# Shaping a nanobody against PilT

The starting design is a 117-residue nanobody modelled against the twitching motility protein PilT from Cyanophyceae, resting on a patch of helices and adjoining loops.

Target sequence: MYILNTDILLDVLKGNKQAIAWFSTLTEVPMITYTVFQELMEIVRNQEQVHQMFQFIAPLPIIWPTREESAKASAYYPQCLSYGLGSIDAEIAVCAIERSATLCTLNVKKYQVIPNLKVIKPYGRSVKEKTA

Starting nanobody: QVQLAESGGGLVQPGGSLRLSCSASGGSIKNVYMGWYRQAPGKQRELVASILVRFSTLTNYADSVKGRFTISRDNVEKRVYLEMNNLKPEDTAVYYCNAIHQGVEYWGQGTQVTVSS

Computed backbone of the complex, before any changes:
């Protein structure tokens, strides 16, 4: 079971060939968290982008963090902050851990400090691109 | 192993329409990504339109063709179409079919589209 971070979804939406090649190999529908959905909503700038984004993500299951998960993410946040992780990152990580899911992101190193989190970098970008 | 065959190219007057078709053969495959690229003389190959059908449908278009071209895929997932309306001389190019299957990219041999007044 995969949970996709915002960076993966943006690459697919923008037509990045490496992201699409990887996405084409999936046999199970991937999930996103509500937090990732909110980030995507902040990125769209016109009706065409809104329509395209909603069409793409509508069939994807959206994880709503439980009260317990949100509390656990809040308790993790001080540790996450010292490693450059925000509260959003902590919540996504807790949602993945609690479901035994694998988090997919281009920035695997960012999450390596979180114990029991399965995280993968499913593809690479060109040498001219730098990851955030 | 996957082979792509384009058809539907030709000569058309400005404002005219063409429908390109691309069929995939070889192996027991269902392509989940198919697209059209074009290359005019002296220019780089550029994306025209693409369609991804995996859990959801996602289409992408070059800005220069939005509202004029439509990409679609048949229900058996072996063929992709490009409906080209209101064609302009700048649409003149060789059009290539593209597919991605199990992470591997495939290309057709191309079909010529010429729009001349």
């Amino acid at each position: 079971m995969y949970i996709l971070n915002t960076d993966i979804l943006l690459d697919v939406l923008k037509g990045n060939k490496q992201a699409i090649a990887w996405f084409s190999t999936l046999t199970e529908v991937p999930m996103i968290t509500y937090t990732v959905f909110q980030e995507l909503m902040e990125i769209v700038r016109n009706q065409e982008q809104v329509h395209q984004m909603f069409q793409f993500i509508a069939p994807l299951p959206i994880i709503w963090p439980t009260r317990e998960e949100s509390a656990k993410a809040s308790a993790y946040y001080p540790q996450c902050l010292s490693y450059g992780l925000g509260s959003i990152d902590a919540e996504i990580a807790v949602c993945a851990i609690e479901r035994s899911a694998t988090l997919c992101t281009l920035n695997v190193k960012k999450y390596q400090v979180i114990p029991n989190l399965k995280v993968i970098k499913p593809y690479g970008r060109s040498v001219k691109e730098k990851t955030a | 192993q996957v082979q792509l065959a384009e058809s539907g190219g030709g000569l058309v007057q400005p404002g005219g329409s063409l429908r390109l078709s691309c069929s995939a053969s070889g192996g027991s495959i269902k392509n989940v990504y198919m697209g059209w690229y074009r290359q005019a003389p002296g220019k780089q190959r550029e994306l025209v339109a693409s369609i991804l059908v995996r859990f959801s449908t996602l289409t992408n278009y070059a800005d220069s063709v939005k509202g004029r071209f439509t990409i679609s895929r048949d229900n058996v997932e072996k063929r992709v179409y490009l409906e080209m309306n209101n064609l302009k001389p700048e649409d003149t190019a060789v059009y290539y079919c593209n597919a991605i299957h199990q992470g591997v990219e495939y290309w057709g041999q191309g079909t010529q589209v010429t729009v001349s007044s």

Numbering is sequential along each chain rather than by an antibody scheme. The structures are computed, and every effect on binding is a judgment from a predicted interface, not a measurement.

The binder's CDR2 reaches from the target's F23 and its L26 to P30 loop across to the helix carrying Q52 and F56. CDR1 meets the target's K17, I20 and S24, while framework Y37 and CDR3 residues N98 and E105 make polar contacts with that same lysine. Each trial adds mutations to the best design so far, the incumbent. All mutations are in the binder.

## Across the CDR loops

What happens when S56T and L58F in CDR2 are combined with E105Q in CDR3? The trio is predicted to impair binding severely. T56 keeps serine's contacts and adds a hydrogen bond to the target's Q55 backbone, but F58 loses leucine's contact with target V12. Neutral Q105 trades the salt bridge to target K17 for a hydrogen bond and packing. The lost charge pairing may matter, though no mutation is tested alone.

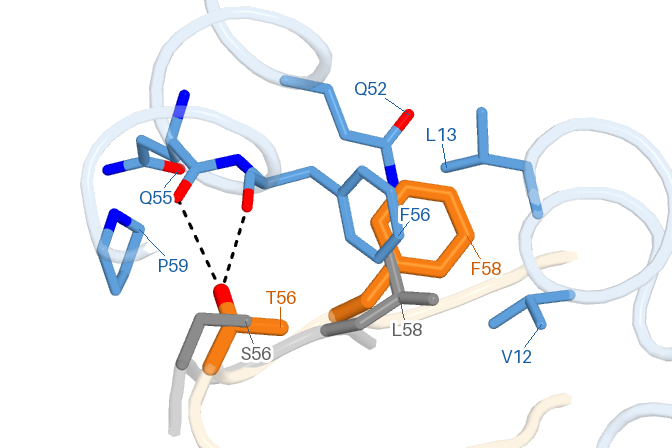
L58F and S56T near target V12, L13, Q52 and F56, with old side chains gray, new ones orange and target residues blue. Dashes in these pictures mark polar contacts in a single prediction; the text follows the consensus of the predictions, so the two can differ.

Does K30N, in CDR1, make a difference? Predicted binding is essentially unchanged. Neither lysine nor asparagine holds a steady contact with the target, which probably explains why the charge is dispensable. The incumbent keeps K30.

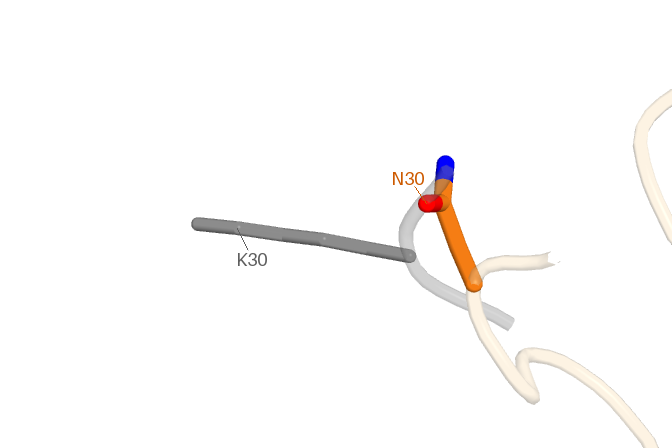
K30N, with no target residue close enough to be drawn.

How do T57Y in CDR2 and N98W and E105Y in CDR3 fare together? They are predicted to impair binding greatly, and the model cannot place the variant reliably. T57 has no steady contact, but N98 and E105 both engage target K17. Bulky aromatics plausibly disrupt that polar cluster, though the blame cannot be divided.

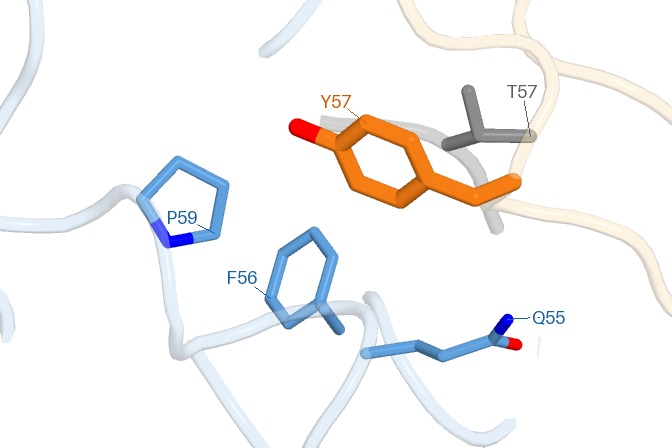
T57Y laid onto the incumbent's pose, near target Q55, F56 and P59.

## Along the target's K17 to S24 helix

What does R54V do in CDR2? It is predicted to impair binding. Arginine packs against target F23 and hydrogen-bonds to the backbone of target L26. Valine keeps the packing, but its short, nonpolar side chain cannot donate that bond, which is the likely cost.

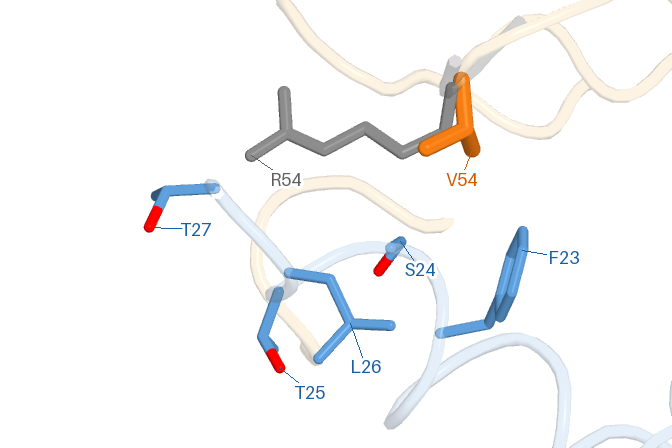
R54V beside target F23, S24 and L26.

And Y33R, in CDR1? This is predicted to impair binding sharply, leaving no dependable pose. Tyrosine lies against the target's K17 and I20. Arginine would remove the ring and bring a positive charge close to the lysine, either of which could be responsible.

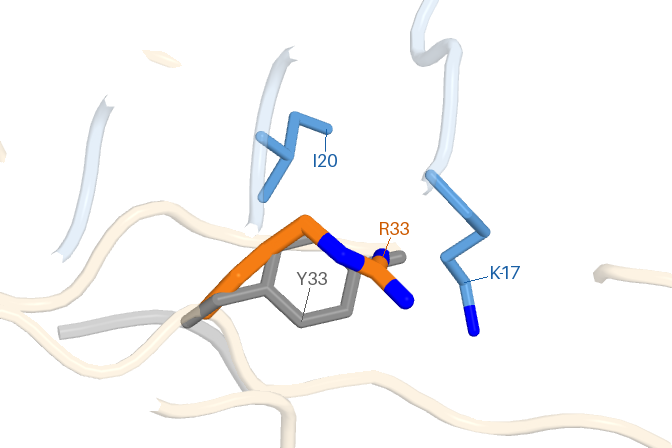
Y33R laid onto the incumbent's pose, beside target K17 and I20.

What follows from Y33I in CDR1 with L52I and F55Y in CDR2? The set is predicted to impair binding heavily, and the docking becomes uncertain. In the incumbent, Y33 covers target K17 and I20, L52 touches target F23, and F55 spreads over F23 and the following loop. The mutations remove a ring, shift a branch and add a hydroxyl, so even broadly hydrophobic replacements can fail in combination.

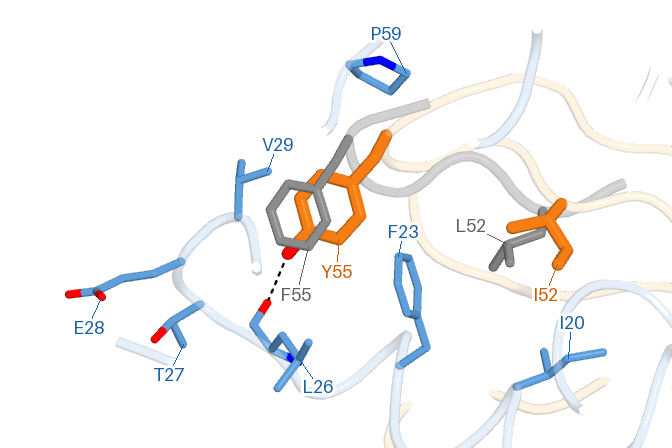
F55Y and L52I near target I20, F23, L26 and V29.

What about S56I, in CDR2? Predicted binding stays about level. Isoleucine gives up serine's hydrogen bond to the target's F56 backbone and extends its packing from target F56 and P59 to F23 and L60. Meanwhile, binder L58 loses contact with target V12 and F56. Gains and losses seem to cancel, and S56 stays.

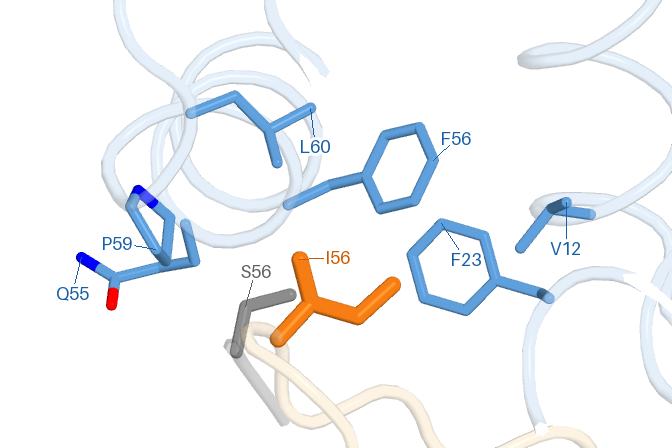
S56I among target F23, F56, P59 and L60.

How does the CDR2 mutation L52W turn out? It is predicted to impair binding. Tryptophan keeps leucine's contact with target F23 and also reaches I20, but binder Y37 stops packing on target K17, and binder R54 on target F23. The larger ring appears to gain its contact at its neighbors' expense.

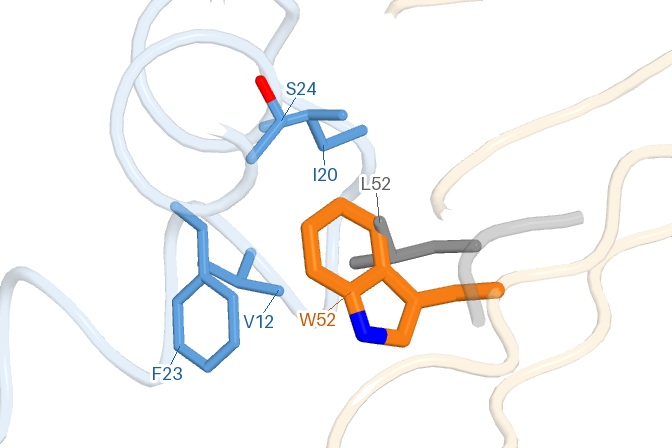
L52W beside target I20, F23 and S24.

Suppose L52R and T57E in CDR2 arrive with G103P in CDR3? The combination is predicted to impair binding drastically, with no trustworthy placement. L52R puts a charge where leucine meets target F23, and T57E adds another at a position without steady contacts. G103P stiffens a backbone that skims the target's A21, S24 and T25. Any of these could contribute, and the starting design remains the incumbent.

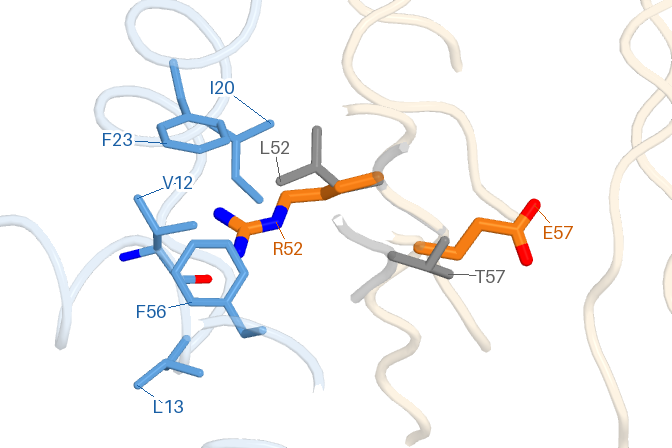
L52R and T57E laid onto the incumbent's pose, near target I20, F23 and F56.

## CDR2 from the target's L13 to P30

What does L58W bring to CDR2? It is predicted to improve binding. Tryptophan keeps leucine's packing on the target's L13, Q52 and F56, exchanges V12 for M53, and hydrogen-bonds to the L13 backbone. An indole offers both a broad nonpolar face and an NH donor, a pairing that seems to suit this site. L58W joins the incumbent.

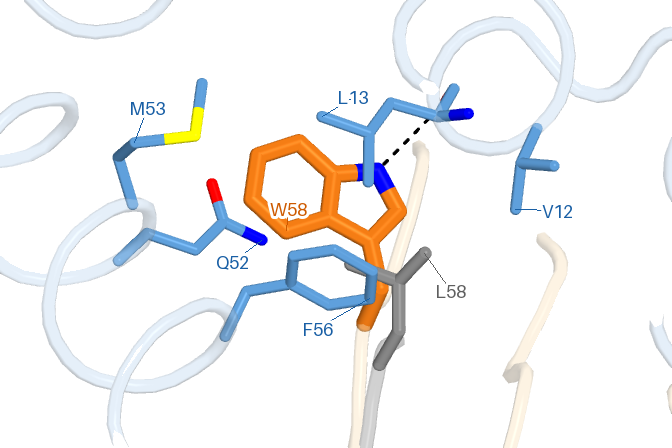
L58W among target V12, L13, Q52, M53 and F56.

With that in place, what does F55H do in CDR2? It is predicted to impair binding profoundly, and no convincing pose emerges. Phenylalanine covers the target's F23, L26, E28, V29 and P30, a mostly nonpolar surface. Histidine is also aromatic, but it is smaller and more polar, and probably covers this patch poorly.

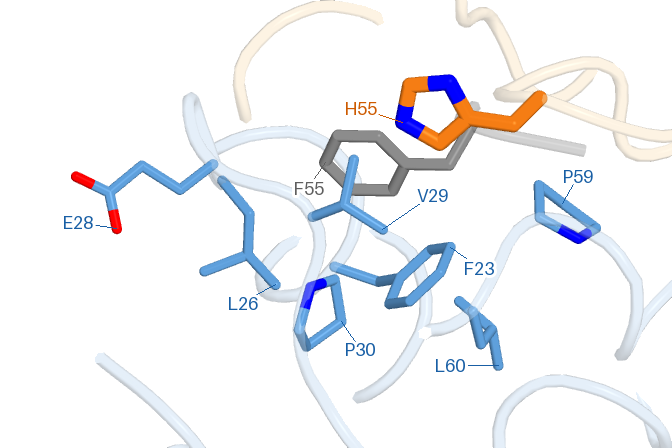
F55H near target F23, L26, E28, V29 and P30.

What if F55N and T57H in CDR2 are joined by G103D in CDR3? Together they are predicted to impair binding greatly, leaving the placement unresolved. Asparagine removes the ring from the same patch, while histidine replaces a threonine that only grazes target F56. Aspartate adds charge where the G103 backbone now hydrogen-bonds to target S24. The result echoes F55H without isolating a cause.

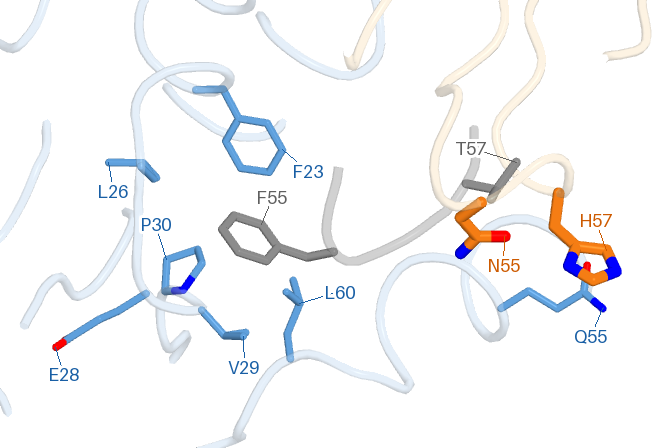
F55N and T57H laid onto the incumbent's pose, near target F23, V29, P30 and Q55.

How do L52Y and F55P in CDR2 combine with G103Y in CDR3? They are predicted to impair binding severely, again without a settled pose. Tyrosines add bulk beside target F23 and at the backbone contact with target S24, while proline removes the F55 ring and constrains the loop. Crowding and lost packing are both possible.

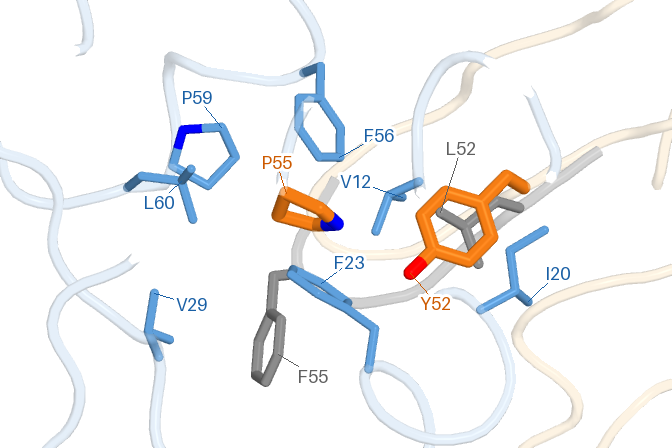
F55P and L52Y near target I20, F23, V29 and F56.

What comes of L52M and S56L in CDR2 with G103V in CDR3? This set is predicted to impair binding steeply, and the model finds no reliable docking. Methionine changes the shape that meets target F23, and leucine removes serine's hydroxyl beside the target's Q55 and F56 backbone. Valine adds a branched side chain near target S24. Every variant replacing G103 has fared badly, but each also alters CDR2, so a need for glycine is unproven.

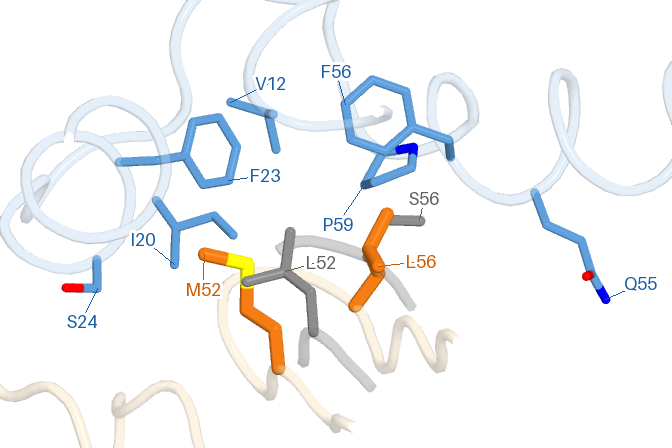
S56L and L52M near target F23, Q55, F56 and P59.

## CDR2 against the target's backbone

Does R54K in CDR2 change anything? It is predicted to improve binding. Lysine retains arginine's packing on target F23 and S24 and its hydrogen bond to the L26 backbone, and adds one to the S24 backbone. Binder Y33 loses its packing on target K17. Taken with R54V, this suggests that the site rewards a long hydrogen-bond donor, with lysine's compact tip fitting the backbone carbonyls better. R54K is carried forward alongside L58W.

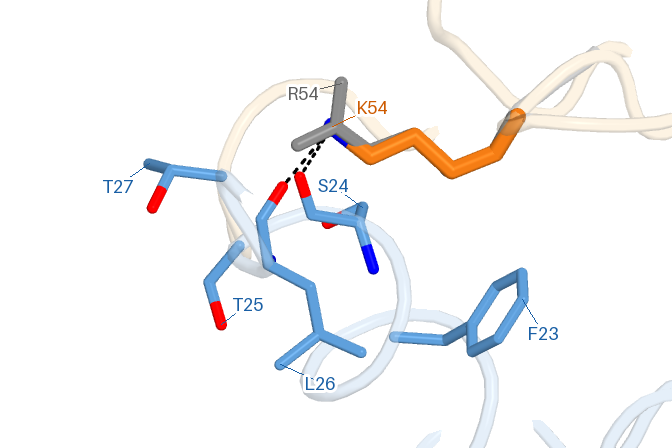
R54K beside target F23, S24, T25 and L26.

Where does W58Y, also in CDR2, lead? It is predicted to impair binding. Tyrosine still packs on target L13, Q52 and F56 and gains a hydrogen bond to Q52, but loses M53 and the bond to the L13 backbone. Elsewhere, binder V32 gains packing on target S24, while binder S56 loses its bond to the target's Q55 backbone. Tryptophan's reach and donor position seem to matter beyond simple aromaticity, and W58 stays.

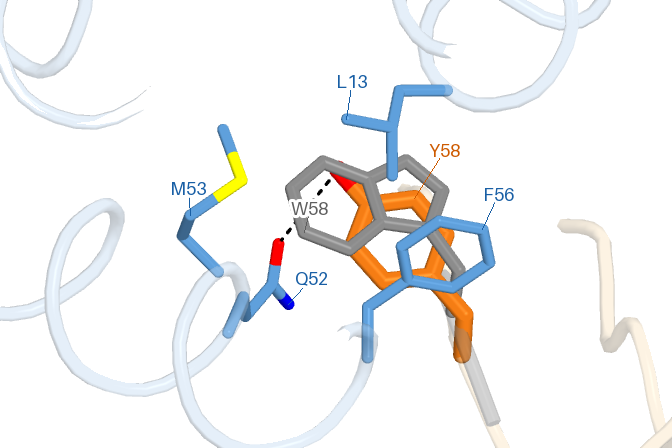
W58Y among target L13, Q52, M53 and F56.

What is the effect of S56P in CDR2? It is predicted to impair binding drastically, with no credible pose. Serine hydrogen-bonds to the target's Q55 and F56 backbone and packs on F56 and P59. Since isoleucine was tolerated earlier, losing the hydroxyl is an unlikely explanation on its own. Proline's rigid ring and missing backbone NH may distort the loop.

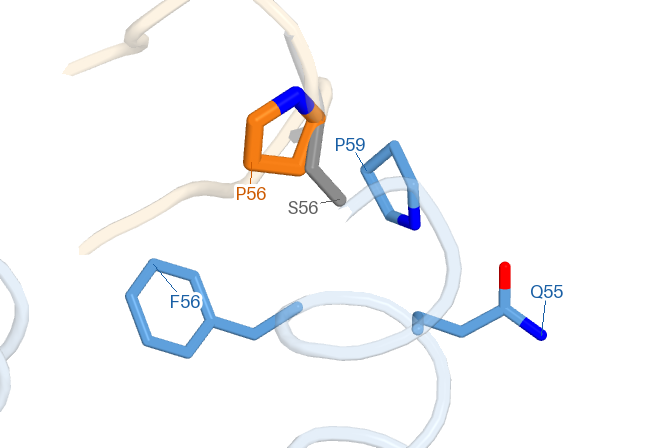
S56P beside target Q55, F56 and P59.

What happens with F55W and S56G in CDR2 and H101G in CDR3? The three are predicted to improve binding. W55 keeps phenylalanine's contacts and extends to target P59. G56 gives up serine's hydrogen bonds and only brushes the target, while position 101 scarcely touches target S24 before or after. Glycine may make room for the larger ring next door, but no mutation can be credited individually. All three enter the incumbent.

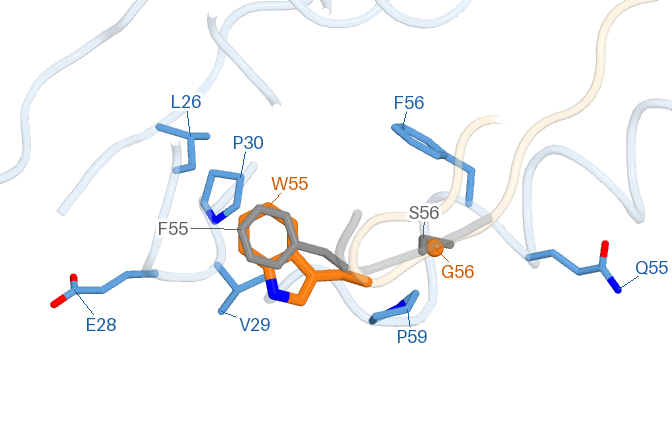
F55W and S56G near target L26, V29, P30, F56 and P59.

## What this target wants

The best design carries R54K, F55W, S56G, L58W and H101G. It has a confidently modelled interface and is predicted to bind far better than the start.

Final nanobody: QVQLAESGGGLVQPGGSLRLSCSASGGSIKNVYMGWYRQAPGKQRELVASILVKWGTWTNYADSVKGRFTISRDNVEKRVYLEMNNLKPEDTAVYYCNAIGQGVEYWGQGTQVTVSS

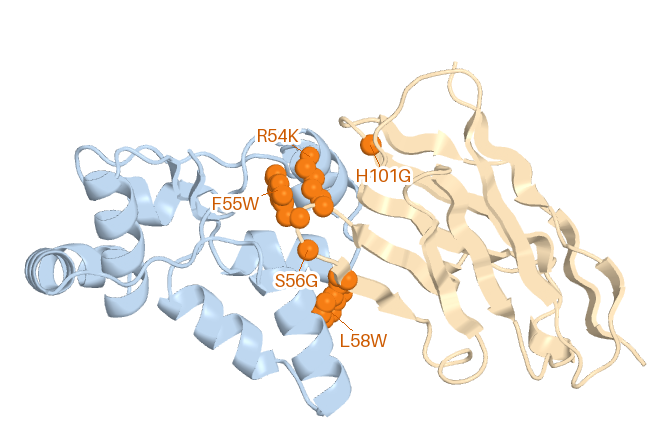
The final complex, with the target pale blue, the binder pale orange and side chains that differ from the start as orange spheres.

The predictions favor an interface carried by CDR2. Position 54 suits lysine, donating hydrogen bonds to the target's S24 and L26 backbone. Position 55 suits a large hydrophobic ring over target F23 and the L26 to P30 loop: phenylalanine, or tryptophan as tested with G56 and G101. Position 58 suits tryptophan, packing on target L13, Q52, M53 and F56 while bonding to the L13 backbone.

Around these, the predictions favor keeping binder Y33 against target I20, and binder Y37, N98 and E105 as polar partners for target K17. Leucine at 52 and glycine at 103 are the cautious choices, although the evidence for the latter comes only from combined mutations. They disfavor arginine at 33, tryptophan's bulk at 52, a short nonpolar side chain at 54, a small polar ring at 55 and proline at 56.